Scientist: The target is a DUF1064 domain-containing protein, or possibly one domain of it: MRFGNKYGARKADCAQGHTHGSKKEAARCDVLSDLERAGKISDLEQQPKFWFAINGKPLAHKNGRRVGYTADFRYKDEQGRIVVEEVKGFAARDWPLRRAIFVALYDDLIFKEV

The starting design is a 70-residue minibinder: QNSDDILDAIIDAIEDESDVDVDDIKAKSLRYGVKDGIEYWKFVLVDDNGNIVTVRITVYVTVLSVEPEQ

A model of the two together, with the target as the first chain:
């Protein structure tokens, strides 16, 4: 029997044929996929990337590497609003700051921690 | 998780110099500016207890080499 990888992450497959970083994420993928199939949401996307720029200037390292955030899911709800989801799990030390910057810069999105 | 050096440095500074609870912060303001020719980013952060910290992040140009014209 095999569990996640040797370094503590427990990857899990969803019924849609994807491999996710956790069982919770895989379960959420299945729920969202069912909702999309039922027409309750649309434009479901995994691992959307959001770069941080302030007044048009990227937050970046000296070598040009940009700071940003990759969420677990993005979709449109029935009202056409863009929803971004982060499945709750182990959070890196910089997550609270990364989240704070994300929600301030992308304040036209609905952000959920599920 | 890909740790980000800039974000980690901001967290270190907040923890070293303030009582702000890093785990409960929100951004009140995120600004970009130039002062004396130096670009900076300025974040005003607040925790759930109302503690406020302002962080300035600067990027310095480092000259790696200078070669004379032949």
């Amino acid at each position: 029997m095999r569990f996640g990888n040797k370094y503590g992450a427990r990857k899990a497959d969803c019924a849609q044929g994807h491999t996710h970083g956790s069982k919770k994420e895989a379960a959420r993928c299945d729920v969202l996929s069912d909702l999309e199939r039922a027409g309750k949401i649309s434009d479901l996307e995994q691992q959307p990337k959001f770069w941080f720029a302030i007044n048009g200037k990227p937050l970046a390292h000296k070598n040009g590497r940009r700071v940003g955030y990759t969420a677990d899911f993005r979709y449109k709800d029935e009202q056409g609003r863009i929803v971004v989801e982060e499945v709750k799990g182990f959070a890196a030390r910089d997550w609270p700051l990364r989240r704070a910057i994300f929600v301030a810069l992308y304040d036209d999105l609905i952000f959920k921690e599920v | 998780q890909n740790s980000d050096d800039i974000l980690d440095a901001i967290i270190d500074a907040i923890e070293d110099e303030s009582d702000v609870d890093v785990d409960d912060i929100k951004a009140k303001s995120l600004r970009y500016g130039v002062k004396d020719g130096i670009e900076y980013w300025k974040f005003v952060l607040v925790d759930d207890n109302g503690n406020i910290v302002t962080v300035r992040i600067t990027v310095y140009v480092t000259v790696l080499s200078v070669e004379p014209e032949q």

Where do they meet?

Colleague: All the structures and binding outcomes here are predictions from modelled complexes, not measurements. The target offers a helical patch around Leu97, Ile101 and Leu105, flanked by loops carrying Ile54, Lys57 to Lys62, and Arg93. The binder covers it with Leu7 and Ile11 from its first helix and hydrophobic side chains from two strands. Binder Asp8, Asp12 and Glu15 form salt bridges with target Arg93.

Scientist: Each design builds on the best design so far and is compared with it. Does binding get worse or better with Ile6Pro, Lys26Val and Leu30Ile?

Colleague: Far better, the prediction says, so all three are kept. On the first strand, Ile30 meets target Ile54, Ile101, Ala104 and Leu105, as leucine did, and Val26 only grazes the target. Pro6 keeps contact with target His61. The contacts hardly explain the gain, though beta-branched residues suit strands and proline can suit the start of a helix.

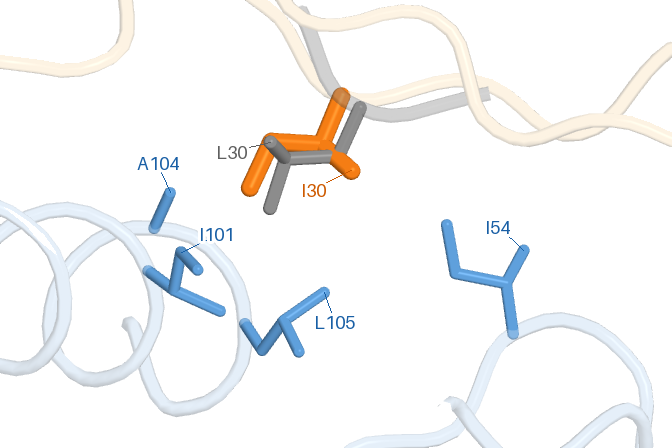
Leu30Ile, with the old side chain gray, the new one orange, and target Ile54, Ile101, Ala104 and Leu105 blue. Only one of the repeated predictions is pictured each time, with dashes for its possible hydrogen bonds; only those that persist from model to model count as bonds in the text.

Scientist: Do Asp4Ser, Asp5Leu, Pro6Ala and Asp23Ser favour or disfavour binding?

Colleague: They strongly disfavour predicted binding. In the binder's opening loop, Ser4 loses aspartate's salt bridge and backbone hydrogen bond to target Arg65. Leu5 picks up target His61, but Ala6 nearly lets go of it, so this end may be less well anchored.

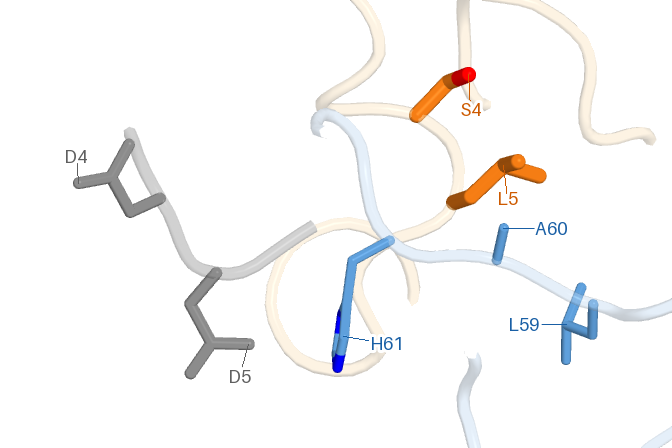
Asp5Leu and Asp4Ser near target Leu59, Ala60 and His61, with the old binder laid onto the new pose.

Scientist: Evaluate Asp8Lys, Asp12Tyr and Tyr60Phe: better binder, worse binder, or equivalent?

Colleague: A far worse binder, as modelled. Both helix aspartates give up salt bridges to target Arg93, and the packing that replaces them probably cannot compensate. Binder Phe60 keeps target Lys62 but loses target Ala60.

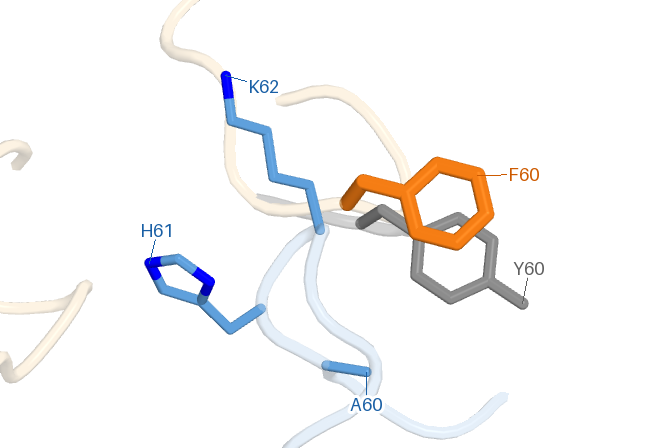
Tyr60Phe beside target Ala60, His61 and Lys62.

Scientist: Is binding worse or better with Trp41Phe, Leu45Phe and Ile52Thr?

Colleague: Better, by prediction, and these carry forward. On the second strand, Phe41 keeps target Ile54 and Leu59 while trading tryptophan's other contacts for target Lys57 and Pro58. Phe45 rests against target Leu97, which leucine scarcely reached. Binder position 52 makes no lasting contact either way. Either ring may improve the fit.

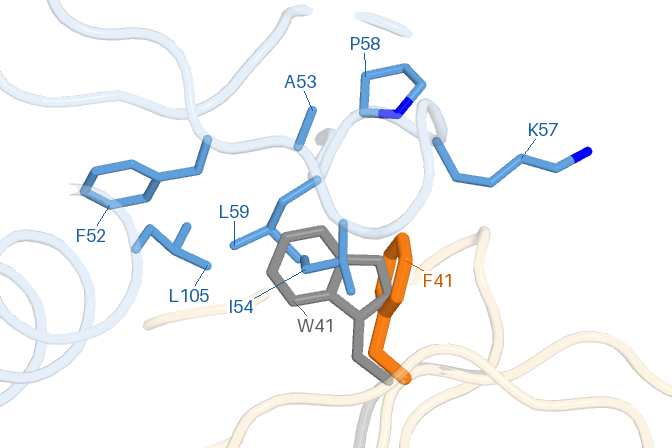
Trp41Phe among target Ile54, Lys57, Pro58 and Leu59.

Scientist: Comment on whether Ile11Glu, Asp12Glu, Phe43Arg and Val61Phe favour binding.

Colleague: They are predicted to disfavour it heavily, and no reliable bound arrangement emerges. Binder Ile11 had covered target Leu97, and Phe43 target Ile101. Putting charges against those hydrophobic residues is a plausible cause.

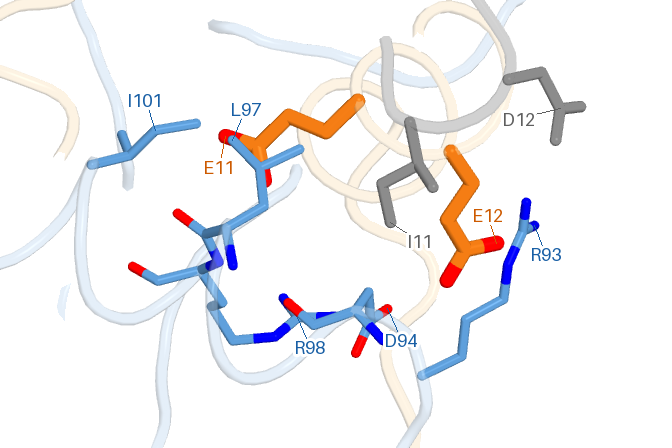
Asp12Glu and Ile11Glu near target Arg93, Asp94 and Leu97, with the variant laid onto the earlier pose.

Scientist: Ile11Trp, Val22Asn and Tyr32Asp: better, worse, or equivalent?

Colleague: Far worse in the model, which cannot place the binder with confidence. Tryptophan may be too bulky where Ile11 fitted against target Arg93, Asp94 and Leu97. Asp32 also removes a ring that lay against target Ile54, Asn55 and Lys57.

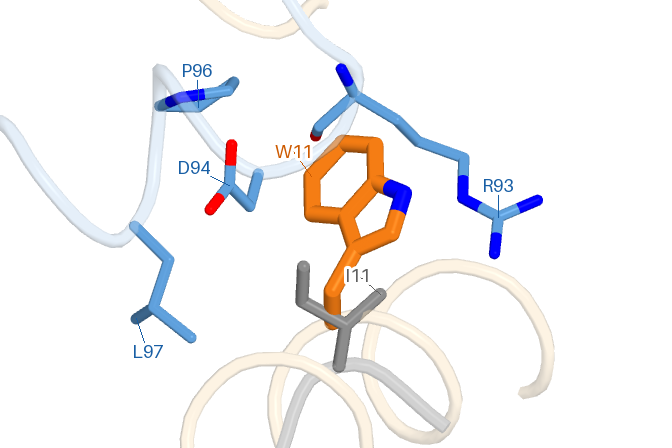
Ile11Trp beside target Arg93, Asp94, Pro96 and Leu97.

Scientist: Does binding get worse or better with Asp5Asn, Ala27Val, Ile30Phe and Phe45Leu?

Colleague: Much worse is the prediction. The binder shifts, Phe30 loses the hydrophobic cluster that isoleucine held, and Leu45 only brushes target Leu97. Binder Asp8 also loses its bridge to target Arg93. A ring may not fit at position 30.

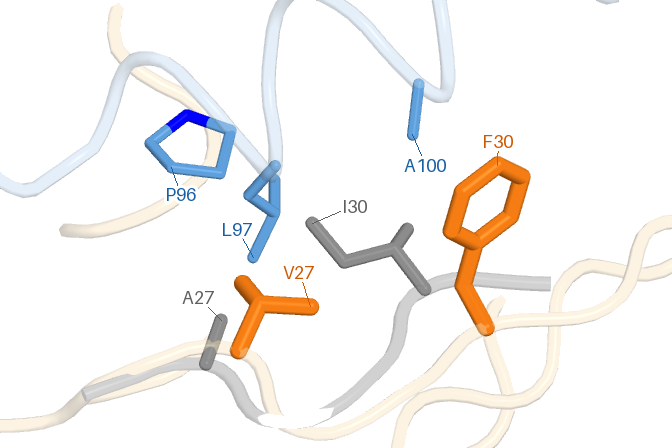
Ile30Phe and Ala27Val with target Pro96, Leu97 and Ala100, the old binder laid onto the new pose.

Scientist: Do Ser3Tyr, Val22Ile, Tyr60Asn and Thr62Glu favour or disfavour binding?

Colleague: They favour computed binding, making this the best design so far. All four lie in loops and touch the target lightly at most, so their own contacts don't explain it. Elsewhere, binder Phe43 gains target Leu59 and binder Val59 gains target Lys57, suggesting an indirect effect.

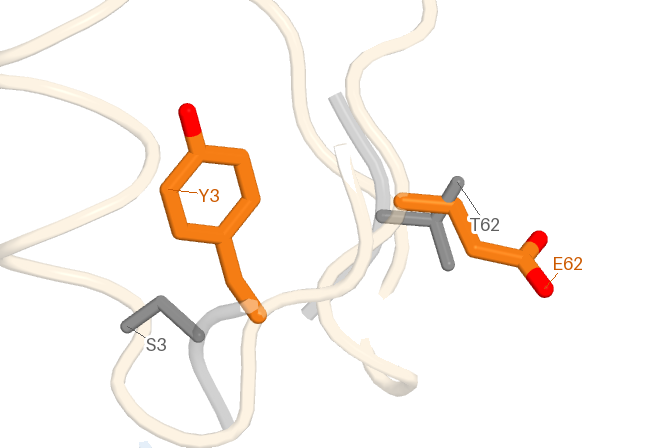
Ser3Tyr and Thr62Glu, with no target residue near enough to draw.

Scientist: Evaluate Asn2Leu, Ile30Asn and Val59Ala: better, worse, or equivalent?

Colleague: A worse binder is expected. Polar Asn30 retains only target Leu105 from isoleucine's hydrophobic cluster, and Leu2 loses a hydrogen bond to target Lys62. Binder Ala59 exchanges packing against target Lys57 for a backbone hydrogen bond with target Ala60, apparently too little to compensate.

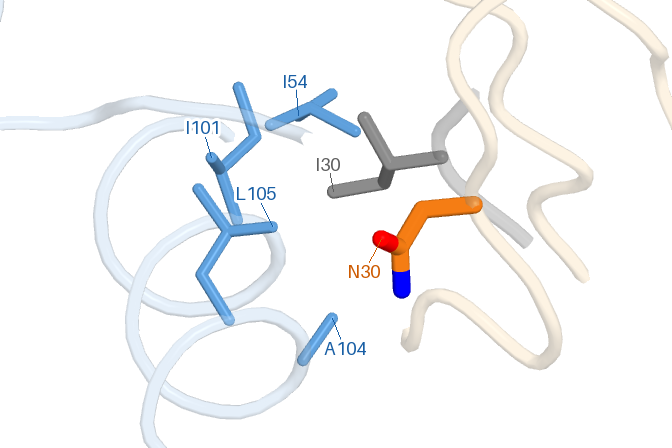
Ile30Asn facing target Ile54, Ile101, Ala104 and Leu105.

Scientist: Is binding worse or better with Tyr3Arg, Leu7Lys and Phe41Trp?

Colleague: Far worse, as predicted, with no dependable complex. Binder Leu7 had nestled among target Val67, Asp94, Leu97 and Arg98, where lysine would probably bury a charge. Trp41 was compatible with docking in earlier designs, so Lys7 is the stronger suspect.

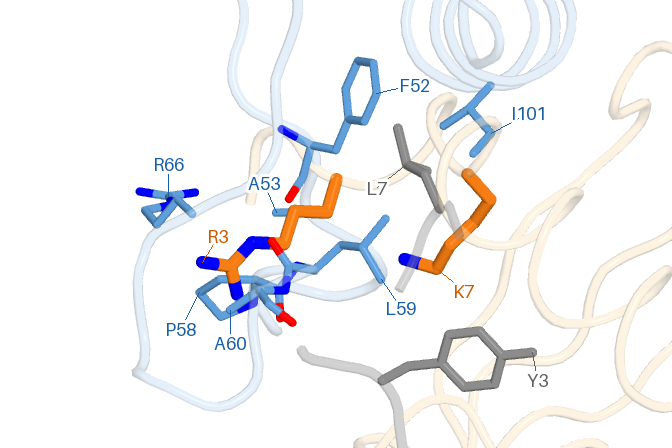
Leu7Lys and Tyr3Arg with target Phe52, Leu59 and Ile101, the variant laid onto the earlier pose.

Scientist: Comment on whether Asp4Glu, Leu7Tyr and Ala27Asp favour binding.

Colleague: They sharply disfavour it in the prediction, leaving the binder's placement uncertain. Tyrosine may crowd the space Leu7 filled, while Asp27 puts a charge where alanine skimmed target Ala100 and Ala104.

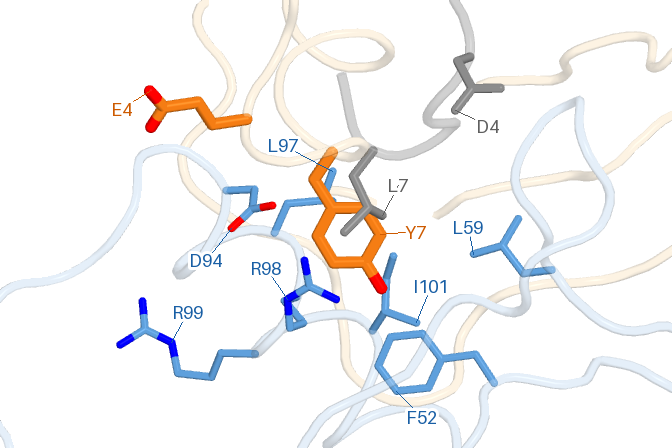
Leu7Tyr and Asp4Glu near target Asp94, Leu97 and Arg98, with the variant laid onto the earlier pose.

Scientist: Tyr3Ser, Val26Glu, Phe41Tyr and Val61Gly: better, worse, or equivalent?

Colleague: Worse, as modelled. Tyr41 adds hydrogen bonds to the backbone of target Lys57 and Leu59. However, binder Gly61 trades valine's packing against target His61 and Lys62 for a backbone bond to target Ala60, and the binder's opening loop loses contacts. The new bonds may not repay those losses.

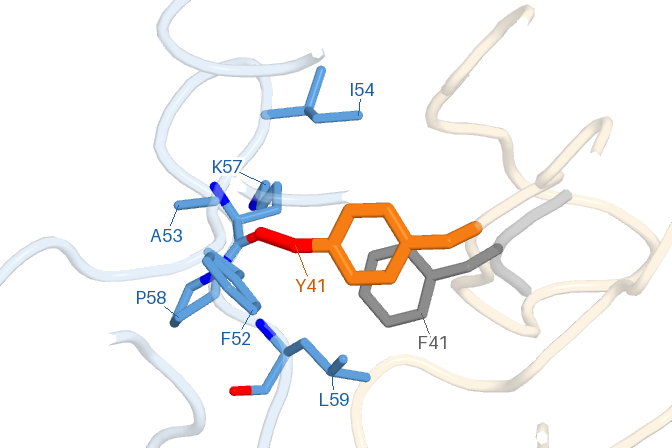
Phe41Tyr beside target Ile54, Lys57, Pro58 and Leu59.

Scientist: Does binding get worse or better with Asn2Asp, Tyr3Asp, Phe43Ile and Asn60Glu?

Colleague: Far worse, by prediction, and no convincing pose appears. Binder Phe43 had spanned target Leu59 and Ile101, which isoleucine may be too short to do. The other mutations add acids near target Lys62, but any attraction fails to rescue the design.

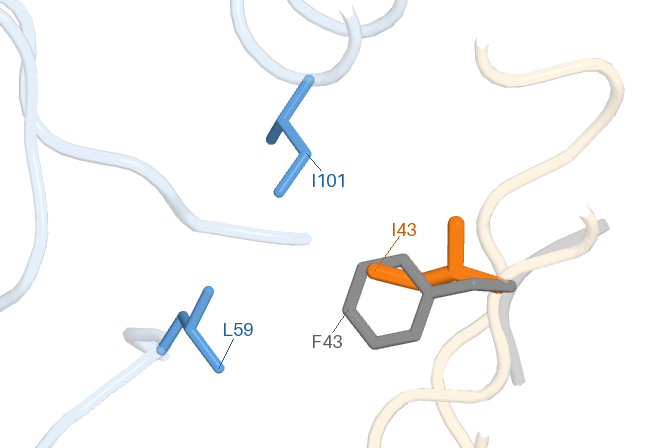
Phe43Ile with target Leu59 and Ile101.

Scientist: Do Asp4Gln, Leu7Trp and Val59Tyr favour or disfavour binding?

Colleague: They greatly disfavour modelled binding. Trp7 additionally reaches target Phe52 and Ile101, and binder Tyr59 adds hydrogen bonds. Yet Gln4 loses the backbone bond to target Lys62, and binder Asp5 and Pro6 lose packing along target Leu59 to His61. The added bulk may prise that segment away.

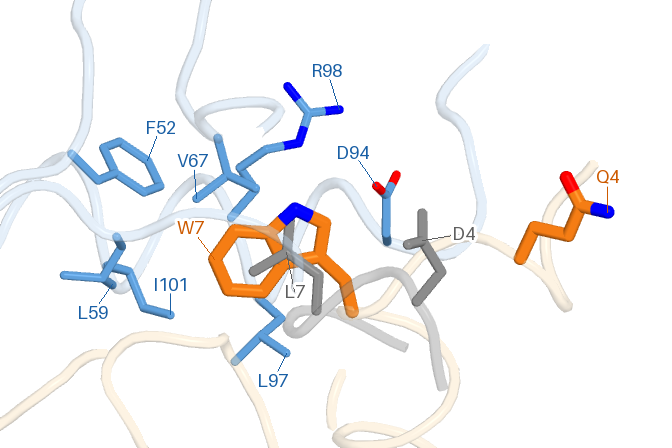
Leu7Trp and Asp4Gln with target Phe52, Val67, Leu97 and Ile101.

Scientist: Evaluate Ile30Leu, Phe41Tyr and Phe45Leu: better, worse, or equivalent?

Colleague: A worse binder, as computed. Leu30 keeps the same partners, and Tyr41 bonds to the backbone of target Lys57 and Pro58. Leu45 nearly loses target Leu97, which may be the cost, although no mutation is isolated here.

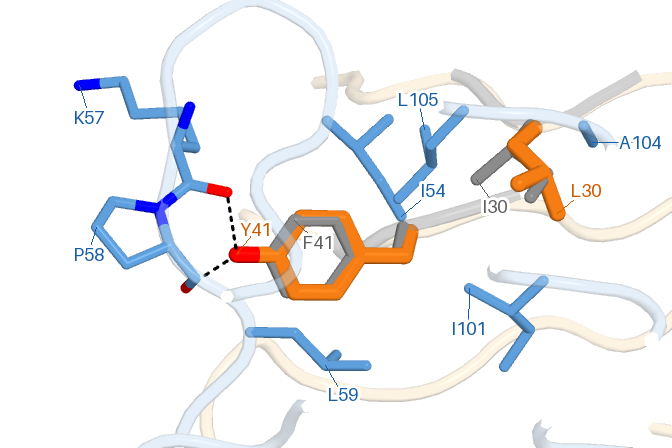
Ile30Leu and Phe41Tyr with target Ile54, Lys57, Pro58 and Ile101.

Scientist: Is binding worse or better with Asp5Asn, Asp12Arg and Val61Ala?

Colleague: Worse is the expectation. Asn5 removes a like charge near target Asp94, but binder positions 8 and 12 both lose their bridges to target Arg93, which Arg12 probably repels. Binder Ala61 also gives up valine's hold on target His61 and Lys62.

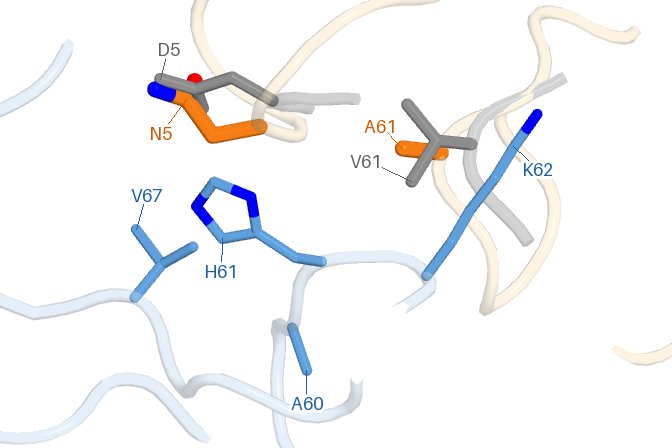
Asp5Asn and Val61Ala near target Ala60, His61, Lys62 and Val67.

Scientist: Comment on whether Ile11Val, Ile22Val and Ile25Val favour binding.

Colleague: They are predicted to disfavour it strongly, though each removes just one carbon. Val11 keeps its partners and Val22 stays peripheral, but binder Val25 and Leu7 both lose target Leu97. Small packing losses around that residue may add up.

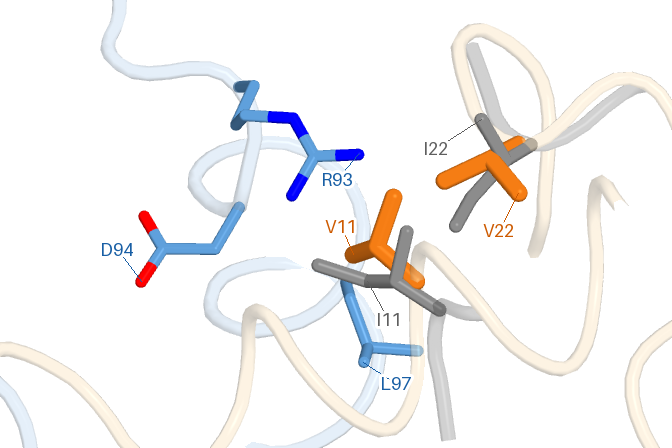
Ile11Val and Ile22Val with target Arg93, Asp94 and Leu97.

Scientist: Pro6Leu, Ile11Thr and Val59Leu: better, worse, or equivalent?

Colleague: Worse, in the model. Pro6 had fitted against target Leu59, Ala60, His61 and Val67, a surface leucine only skims. The smaller, more polar Thr11 hardly reaches target Arg93, Asp94 and Leu97. Binder Leu59 keeps target Lys57, so the helix mutations look more responsible.

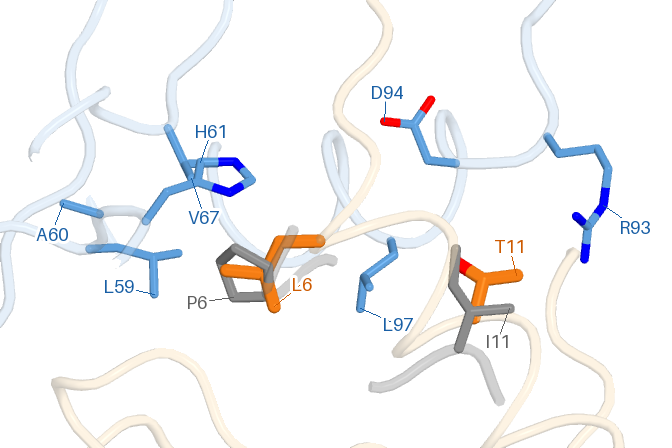
Pro6Leu and Ile11Thr with target Leu59, His61, Arg93 and Leu97.

Scientist: Does binding get worse or better with Tyr3Ser, Ile11Val, Arg31Glu and Phe45Leu?

Colleague: Worse, the prediction says. Ser3 and Glu31 make little or no contact, and Val11 keeps isoleucine's partners. Leu45 withdraws from target Leu97, and binder residues 4 to 6 lose contacts with the target loop. Either loss could matter.

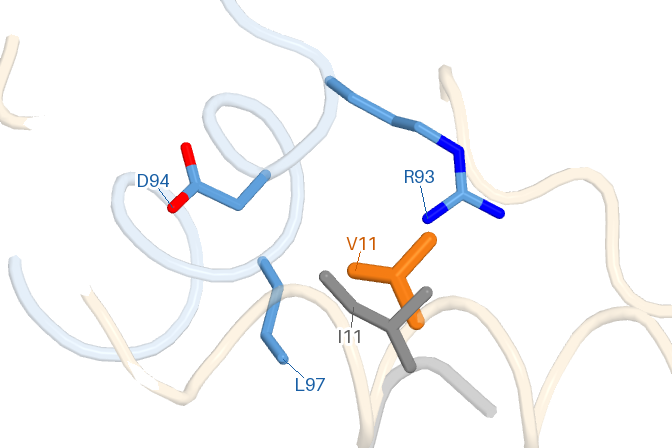
Ile11Val beside target Arg93, Asp94 and Leu97.

Scientist: Which design is best overall?

Colleague: The one combining Ser3Tyr, Ile6Pro, Val22Ile, Lys26Val, Leu30Ile, Trp41Phe, Leu45Phe, Ile52Thr, Tyr60Asn and Thr62Glu. It is predicted to bind far better than the starting design, with a confidently modelled interface: QNYDDPLDAIIDAIEDESDVDIDDIVAKSIRYGVKDGIEYFKFVFVDDNGNTVTVRITVNVEVLSVEPEQ

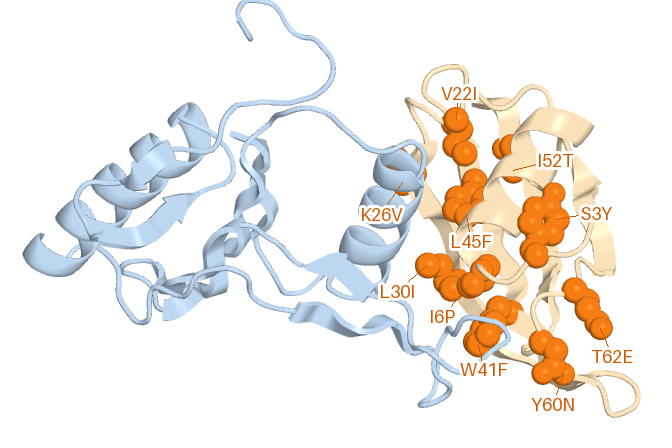
The whole final complex, with the target pale blue, the binder pale orange and side chains that differ from the start as orange spheres.

Scientist: What does this target want from a binder?

Colleague: The mutations come in groups, so individual preferences are inferred. The predictions favour closely fitted hydrophobic side chains: binder Leu7, Ile11, Ile25 and Phe45 around target Leu97, an aliphatic Ile30 against target Ile54 and Ile101, and Phe41 and Phe43 against target Leu59. They also favour acids at binder positions 8, 12 and 15 facing target Arg93, with binder Pro6, Val61 and the Asp4 backbone holding the target loop from Leu59 to Lys62.

They disfavour charged or polar residues in the hydrophobic patch, large rings at binder positions 7, 11 and 30, and shortened side chains around target Leu97. Extra contacts are not expected to help when they cost the hold on the target loop.